# Mutations in a minibinder against a cellobiose-specific PTS IIA component

The starting design is a 79-residue minibinder that lays its second and third helices along a helical face of its target, the cellobiose-specific IIA component of a Halanaerobiales phosphotransferase system (PTS).

Target: MSSEEIIFTIITEAGNAKGIAFEALGLAREGKFEEAEAKLKECNQFFHKAHDIQTELITKEAQGEKTEVGILMVHAQDHLATATLTKDLVTEMIKMQKEIHDLRKAGDC

Starting design: LRRYIRLNRRYLRRAQRWARSRRPTNRFIGRLVVGNIENVLRFLLRSQSSSPFTQRLAIRRAQDTGRDIEIAFAYMANN

Computed backbone of the complex, before any changes:
């Protein structure tokens, strides 16, 4: 893959992971926890695709093959970092939403 | 929410033209962008029957993706 193909792959796959994490959160807010978990698995697939590309670039740099870094690559790294944070936060938010859901059911009795 | 659905439908038509580009890198990026827009549209359309909270998340996703779509279009137009 060319440099630009690598950059835009990271941007779009990290972006997909973030979007799917948001879908999972929405499902959990509606009480659809099984669907939310399936969406988190899908989110992880997109996230790992972007993360594996970054790992390969870092490994090549450690071996002496430096990657040219322009503003577009920096933008791609921003997306990967925010995708990581979004995935981790949404995972915890879904746990909190499940607890809220269970408390409300107990209160309805 | 309808505004973002209309916008992303226009983006999809533009991206589909790039996905047929004779330039291999532009064709590759165009196909990535098509897939990304399709995911955004799926979320927007599904959210029409969802809570306001979910609708706000779909709009936020569309806003974030919109910036990257415009970046990709600008890149492909200059490549």
């Amino acid at each position: 893959m060319s440099s630009e193909e690598i950059i835009f792959t990271i941007i779009t796959e990290a972006g997909n992971a973030k979007g799917i994490a948001f879908e999972a959160l929405g499902l959990a807010r509606e009480g659809k926890f099984e669907e939310a978990e399936a969406k988190l698995k899908e989110c992880n697939q997109f996230f790992h695709k972007a993360h594996d590309i970054q790992t390969e670039l870092i490994t090549k740099e450690a071996q002496g093959e430096k990657t040219e870094v322009g503003i577009l690559m920096v933008h791609a790294q921003d997306h990967l970092a925010t995708a990581t944070l979004t995935k981790d936060l949404v995972t915890e938010m879904i746990k909190m939403q499940k607890e809220i859901h269970d408390l409300r059911k107990a209160g309805d009795c | 929410l309808r505004r973002y659905i209309r916008l992303n439908r226009r983006y999809l038509r533009r991206a589909q033209r790039w996905a047929r580009s004779r330039r291999p890198t532009n064709r590759f990026i165009g196909r990535l962008v098509v897939g990304n827009i399709e995911n955004v549209l799926r979320f927007l359309l599904r959210s029409q029957s969802s809570s306001p909270f979910t609708q706000r998340l779909a709009i936020r996703r569309a806003q974030d993706t919109g910036r990257d779509i415009e970046i990709a279009f600008a890149y492909m137009a200059n490549n």

At one end, binder residues I29, L32, I71, A72 and Y75 surround target F8, while binder D68 hydrogen-bonds to target H75 and H79. Farther along, binder F43 and L57 meet target F22, and binder S51 and T54 hydrogen-bond to target E30.

All structures and outcomes here come from computational prediction, with nothing measured experimentally. Each design modifies the running best, and its mutations are carried forward only where stated.

## L32S/F53D

This pair is expected to leave affinity about unchanged. In helix 2, S32 gives up leucine's contacts with target F8 and T9 for T12. In helix 3, D53 loses target L25 but forms a salt bridge with target R29. Gains and losses may cancel.

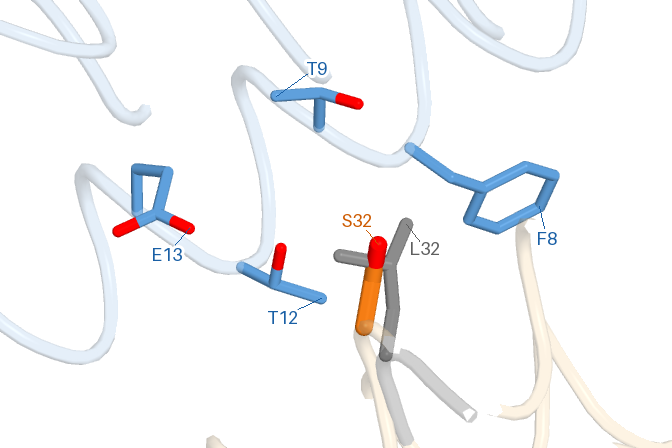
L32S beside target F8, T9 and T12, with the old side chain gray, the new one orange and target residues blue. The close-ups each come from a single predicted structure, whose polar contacts are dashed; a bond that most other predictions lack is treated as absent in the text.

## N39R/F43Y

These helix 2 mutations are expected to enhance affinity and enter the running best. R39 trades a hydrogen bond to target N16 for packing against target F46, while Y43 stays on target E23 but leaves F22. Binder R61 also gains a salt bridge to E23. Arginine's reach and the added charge pairing may both help.

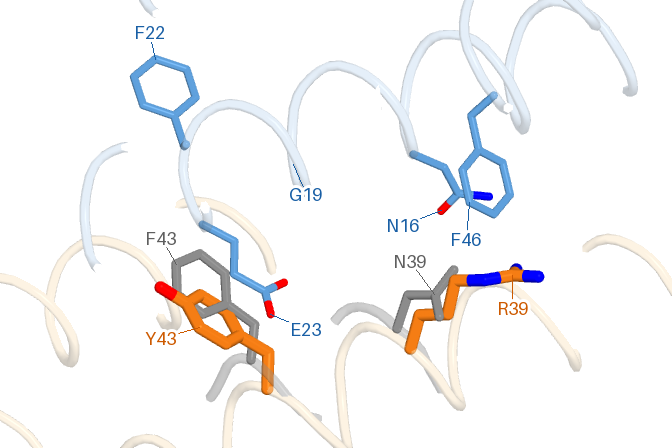
N39R/F43Y with target N16, F22, E23 and F46.

## R61W/I71M

Affinity is expected to fall. W61 adds contact with target I20 but cannot keep the salt bridge to target E23, and M71 extends from target F8 to L72 and H75. The extra hydrophobic contact apparently brings no net benefit.

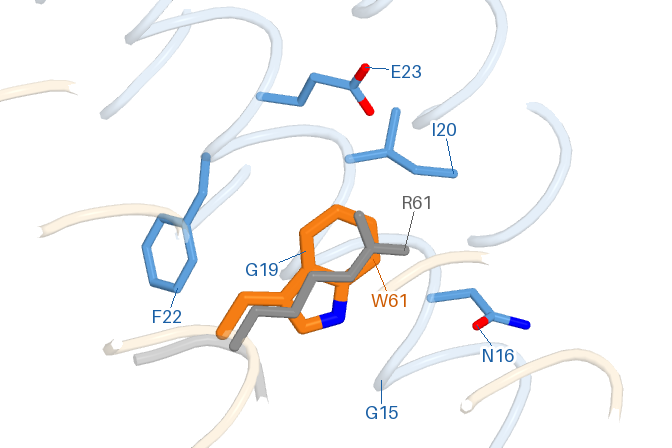
R61W near target G19, I20 and E23.

## I29V/L57W/R61H

Little change in affinity is expected. V29 still touches target F8, and W57 still touches target F22. H61 stays over target G19 without the salt bridge to E23, suggesting that this bridge is dispensable or offset by new contacts from binder N36 and R39 to target N16.

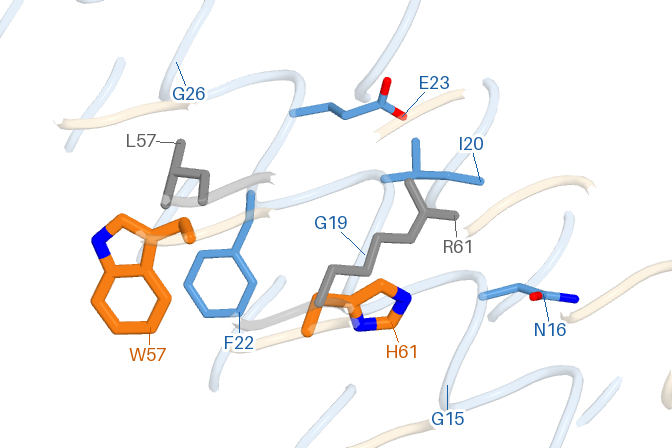
L57W/R61H with target G19, F22 and E23.

## R39W/D68Q/A72V

This design is expected to reduce affinity sharply. It alters residues that contacted target F46, H75, H79 and F8, and the binder can no longer be placed reliably, so no new contacts are available to explain the loss.

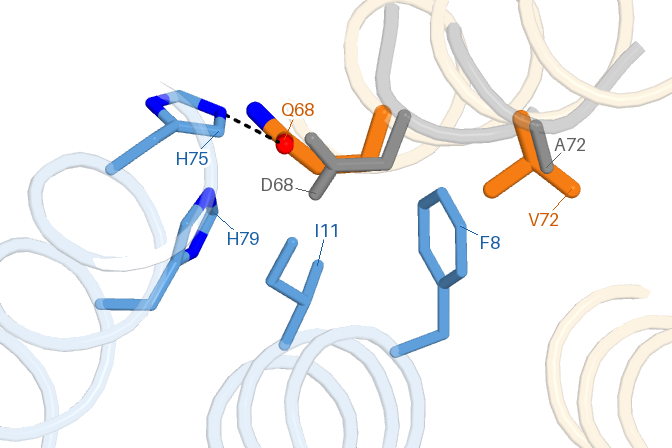
D68Q/A72V with target F8, H75 and H79.

## L32Q/N36T/R67D

Together these mutations are expected to enhance affinity, and all are kept. Q32 replaces packing on target F8 and T9 with hydrogen bonds to T12 and E13. T36 exchanges contact with target T12 for a hydrogen bond to N16. Binder position 67 makes no lasting contact before or after, so the gain plausibly comes from matching polar side chains to a polar surface.

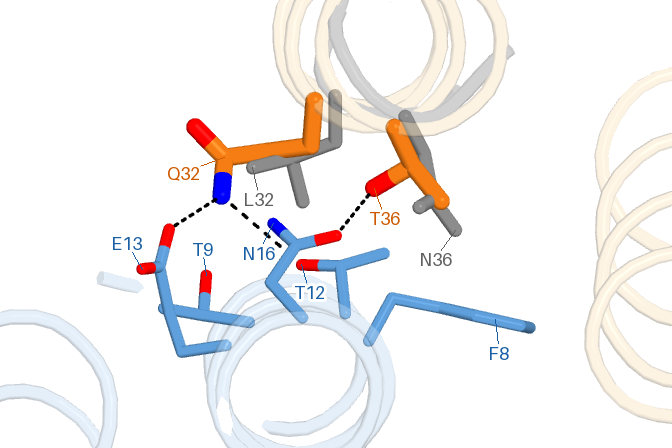
L32Q/N36T facing target T12, E13 and N16.

## F53T/D68Q/A72R

A large reduction in affinity is expected. T53 keeps target R29 but loses G26. Q68 preserves hydrogen bonds to target H75 and H79, though without aspartate's charge. R72 reaches target T12, while binder I71 loses target F8. Crowding around F8 is one possible cause.

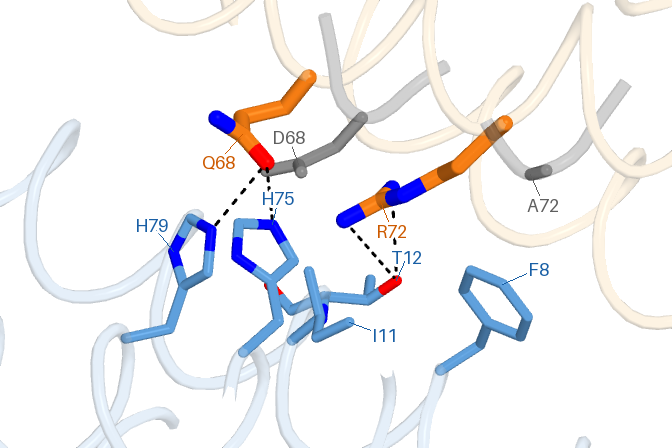
D68Q/A72R with target F8, T12, H75 and H79.

## Q48E/T54S

This pair is expected to reduce affinity. Binder position 48 has no stable target contact in either form, and S54 retains threonine's hydrogen bond to target E30. The contacts do not explain the decline.

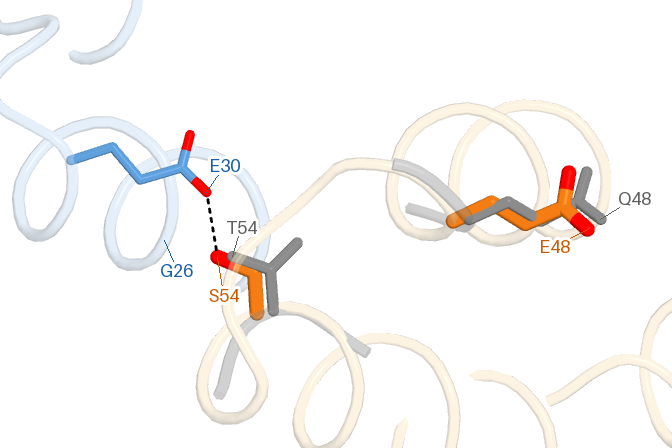
Q48E/T54S with target G26 and E30.

## Y43R/R61W

Affinity is expected to drop steeply. R43 gains a salt bridge to target E23 as W61 loses one, remaining over target G19. Binder D64 also pairs with target K18. These new charge pairs apparently cannot offset removing the tyrosine, introducing the bulky tryptophan, or both.

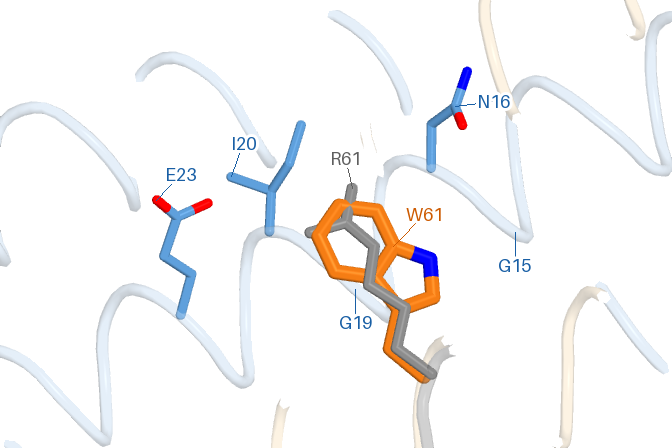
R61W beside target G19 and E23.

## F28H/R39Y/S50N

These mutations are expected to reduce affinity greatly. H28 loses target M1 and hydrogen-bonds to T9, while N50 in the binder loop rests against target E30. Y39 leaves target F46 for G19, I20 and E23, and binder R61 loses its salt bridge to E23. The added hydrogen bonds may not repay the lost packing.

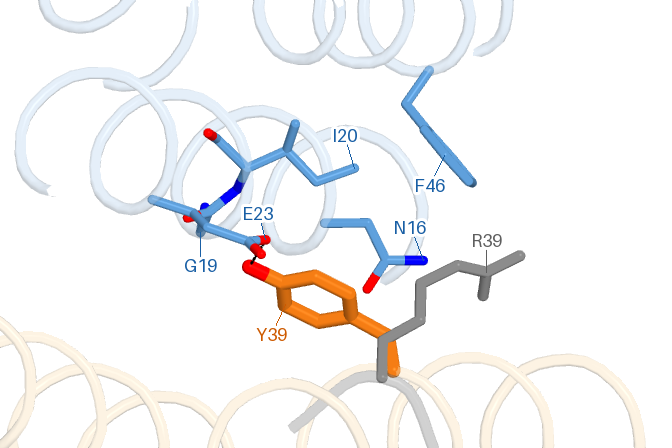
R39Y among target G19, I20, E23 and F46.

## F53M/L57Y

Affinity is expected to stay about the same. M53 reproduces phenylalanine's contacts with target G26 and R29, suggesting that a flexible hydrophobic chain can serve here. Y57 leaves target F22 for G26 and a hydrogen bond to R29.

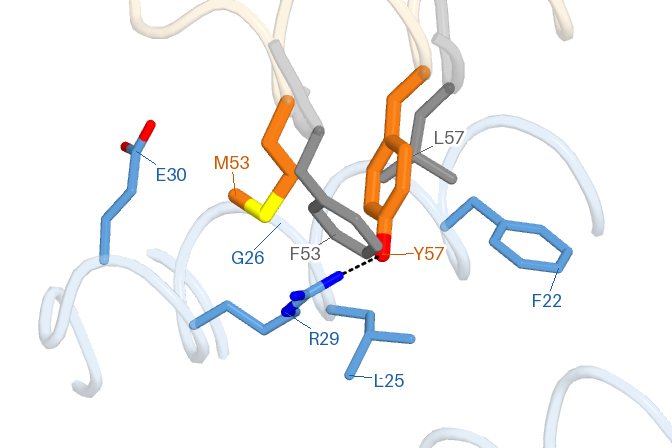
F53M/L57Y with target F22, G26 and R29.

## F28W/Y43R

This design is expected to reduce affinity substantially. W28 adds contact with target T9, and R43 adds a salt bridge to target E23. However, binder Q32 and T36 lose their hydrogen bonds to target T12, E13 and N16, a disruption that may outweigh the local gains.

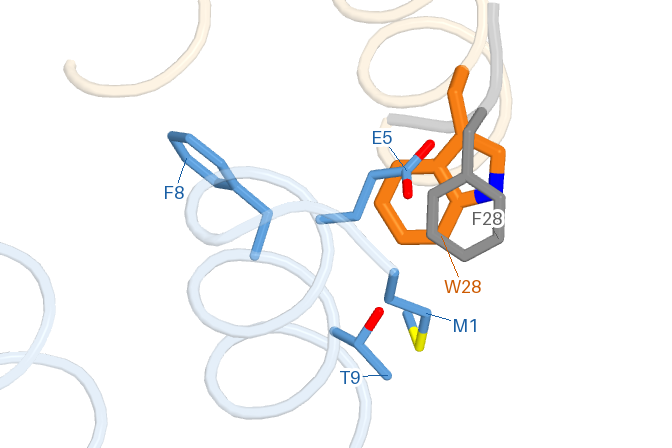
F28W near target M1, E5 and T9.

## L57W/R61D

These helix 3 mutations are expected to enhance affinity and join the running best. W57 offers target F22 a broader surface than leucine does. D61 abandons the salt bridge to target E23 and only grazes G15 and G19, while binder R39 shifts from target F46 to N16 and I20. Since L57W also appeared in a neutral design, any benefit from it may depend on its surroundings.

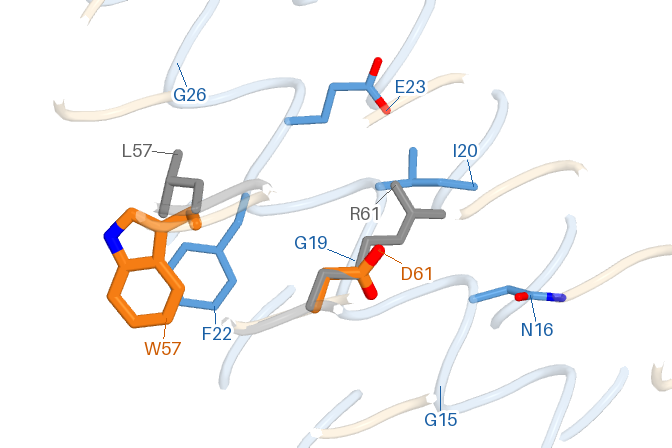
L57W/R61D with target G15, G19, F22 and E23.

## S50I/A72S

A severe loss of affinity is expected. Previously, binder S50 only brushed target E30 and binder A72 lay against target F8. The variant has no dependable binding arrangement, leaving the cause unresolved, although a hydroxyl may suit the F8 cluster poorly.

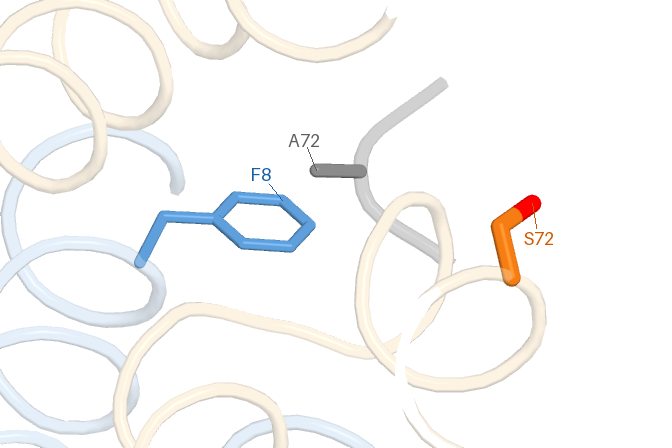
A72S beside target F8, with the variant overlaid on the earlier design's pose.

## F28Y/I29A

This pair is expected to reduce affinity strongly. Y28 keeps target M1 and E5 and adds a hydrogen bond to T9, but A29 no longer holds target E4 or F8. Binder T25 also loses its hydrogen bond to E5. A gap beside F8 is a likely contributor.

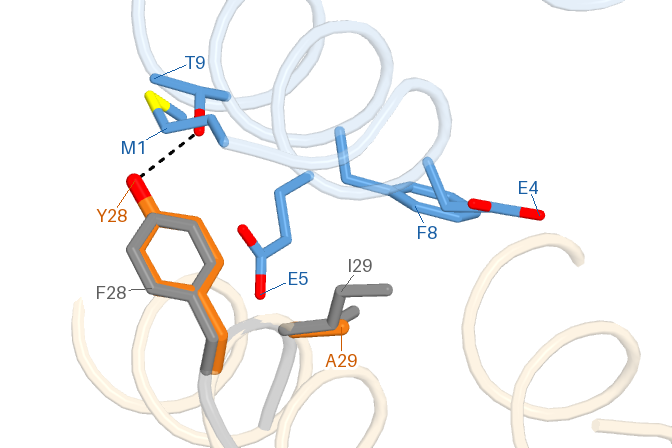
F28Y/I29A with target M1, E4, E5, F8 and T9.

## I29H/F53E

Reduced affinity is expected. H29 retains target F8 and hydrogen-bonds to E4, while E53 replaces packing across target L25, G26 and R29 with a salt bridge to R29. Polar interactions, which compete with water, may be poor substitutes for hydrophobic burial here.

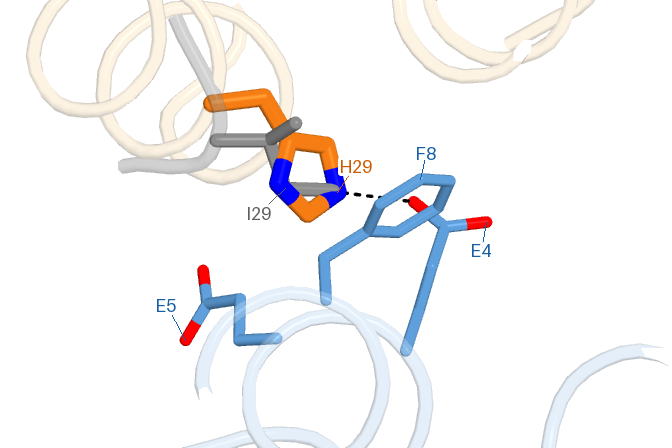
I29H near target E4, E5 and F8.

## R46H/W57V

These mutations are expected to reduce affinity. H46 escapes the like charge of target K39 but loses the salt bridge to target E23, which now pairs with binder R39 and lies near the acidic binder D61. V57 still meets target F22 with a much smaller side chain. Either change could be responsible.

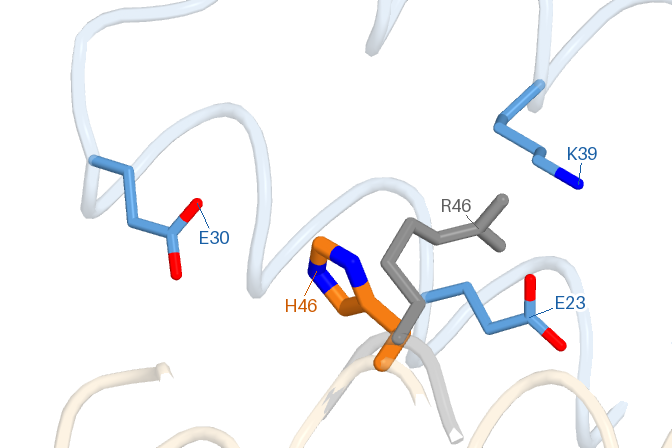
R46H with target E23, E30 and K39.

## R39P/Y43F

Affinity is expected to fall sharply. P39 loses the hydrogen bond to target N16 and contact with I20, and proline may distort helix 2. F43 gains target F22 but lacks tyrosine's hydrogen bond to the backbone of target E23.

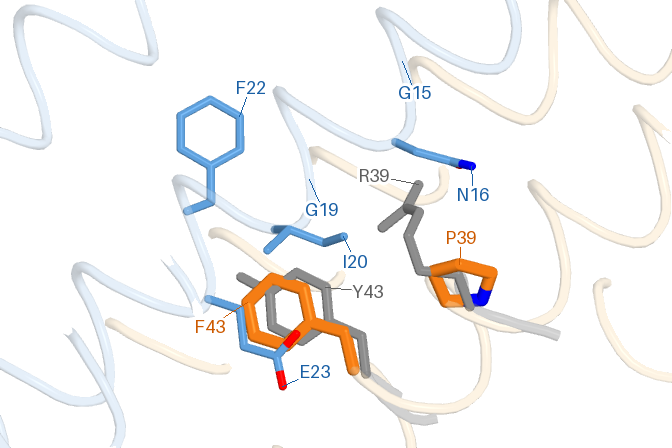
R39P/Y43F with target N16, I20, F22 and E23.

## R39E/R42I/Y75R

This combination is expected to reduce affinity. E39 loses the hydrogen bond to target N16 and approaches target E42, where repulsion is plausible. I42, like the arginine it replaces, scarcely engages the target. R75 keeps target F8 and adds a salt bridge to E4, apparently without compensating.

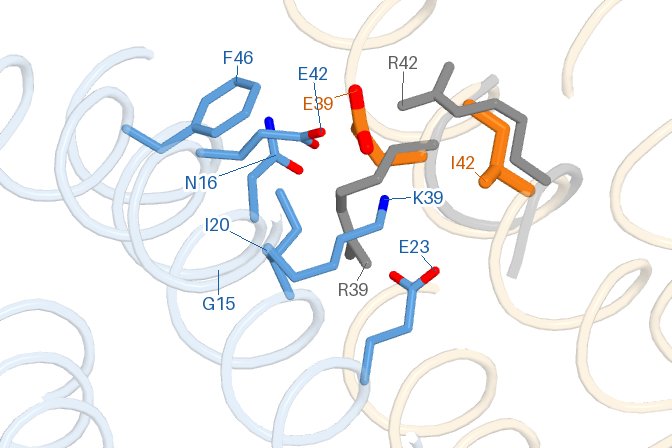
R39E/R42I with target N16, E23, E42 and F46.

## What this target wants from a binder

The overall best design carries L32Q/N36T/N39R/F43Y/L57W/R61D/R67D. Its interface is confidently modelled, and these mutations are expected to enhance affinity greatly over the start.

Final design: LRRYIRLNRRYLRRAQRWARSRRPTNRFIGRQVVGTIERVLRYLLRSQSSSPFTQRWAIRDAQDTGDDIEIAFAYMANN

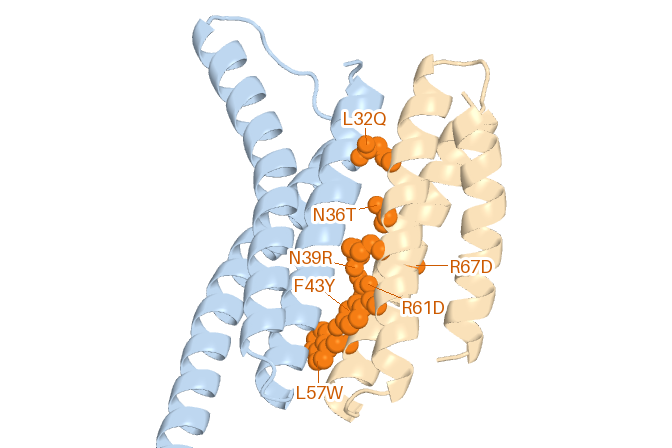
The final complex, with the target pale blue, the binder pale orange and side chains that differ from the start as orange spheres.

Because mutations were made in groups, individual preferences are inferences. Around target F8 and the nearby N-terminus, the predictions favor hydrophobic packing from binder F28, I29, I71 and Y75, with a small alanine at 72. Alongside, they favor keeping binder D68 against target H75 and H79.

In the middle, they favor polar partners: binder Q32 for target T12 and E13, binder T36 and R39 for target N16, and binder Y43 and R46 for target E23. Toward the far end, they favor phenylalanine or perhaps methionine at binder position 53, W57 against target F22 combined with a short aspartate at binder position 61, and hydrogen bonds from binder S51 and T54 to target E30.

The predictions disfavor designs that replace binder F28, R39, Y43, D68 or A72 with the alternatives tried, put alanine or histidine at 29, or put tryptophan at 61. An added salt bridge or hydrogen bond seldom raises predicted affinity when established contacts are lost elsewhere.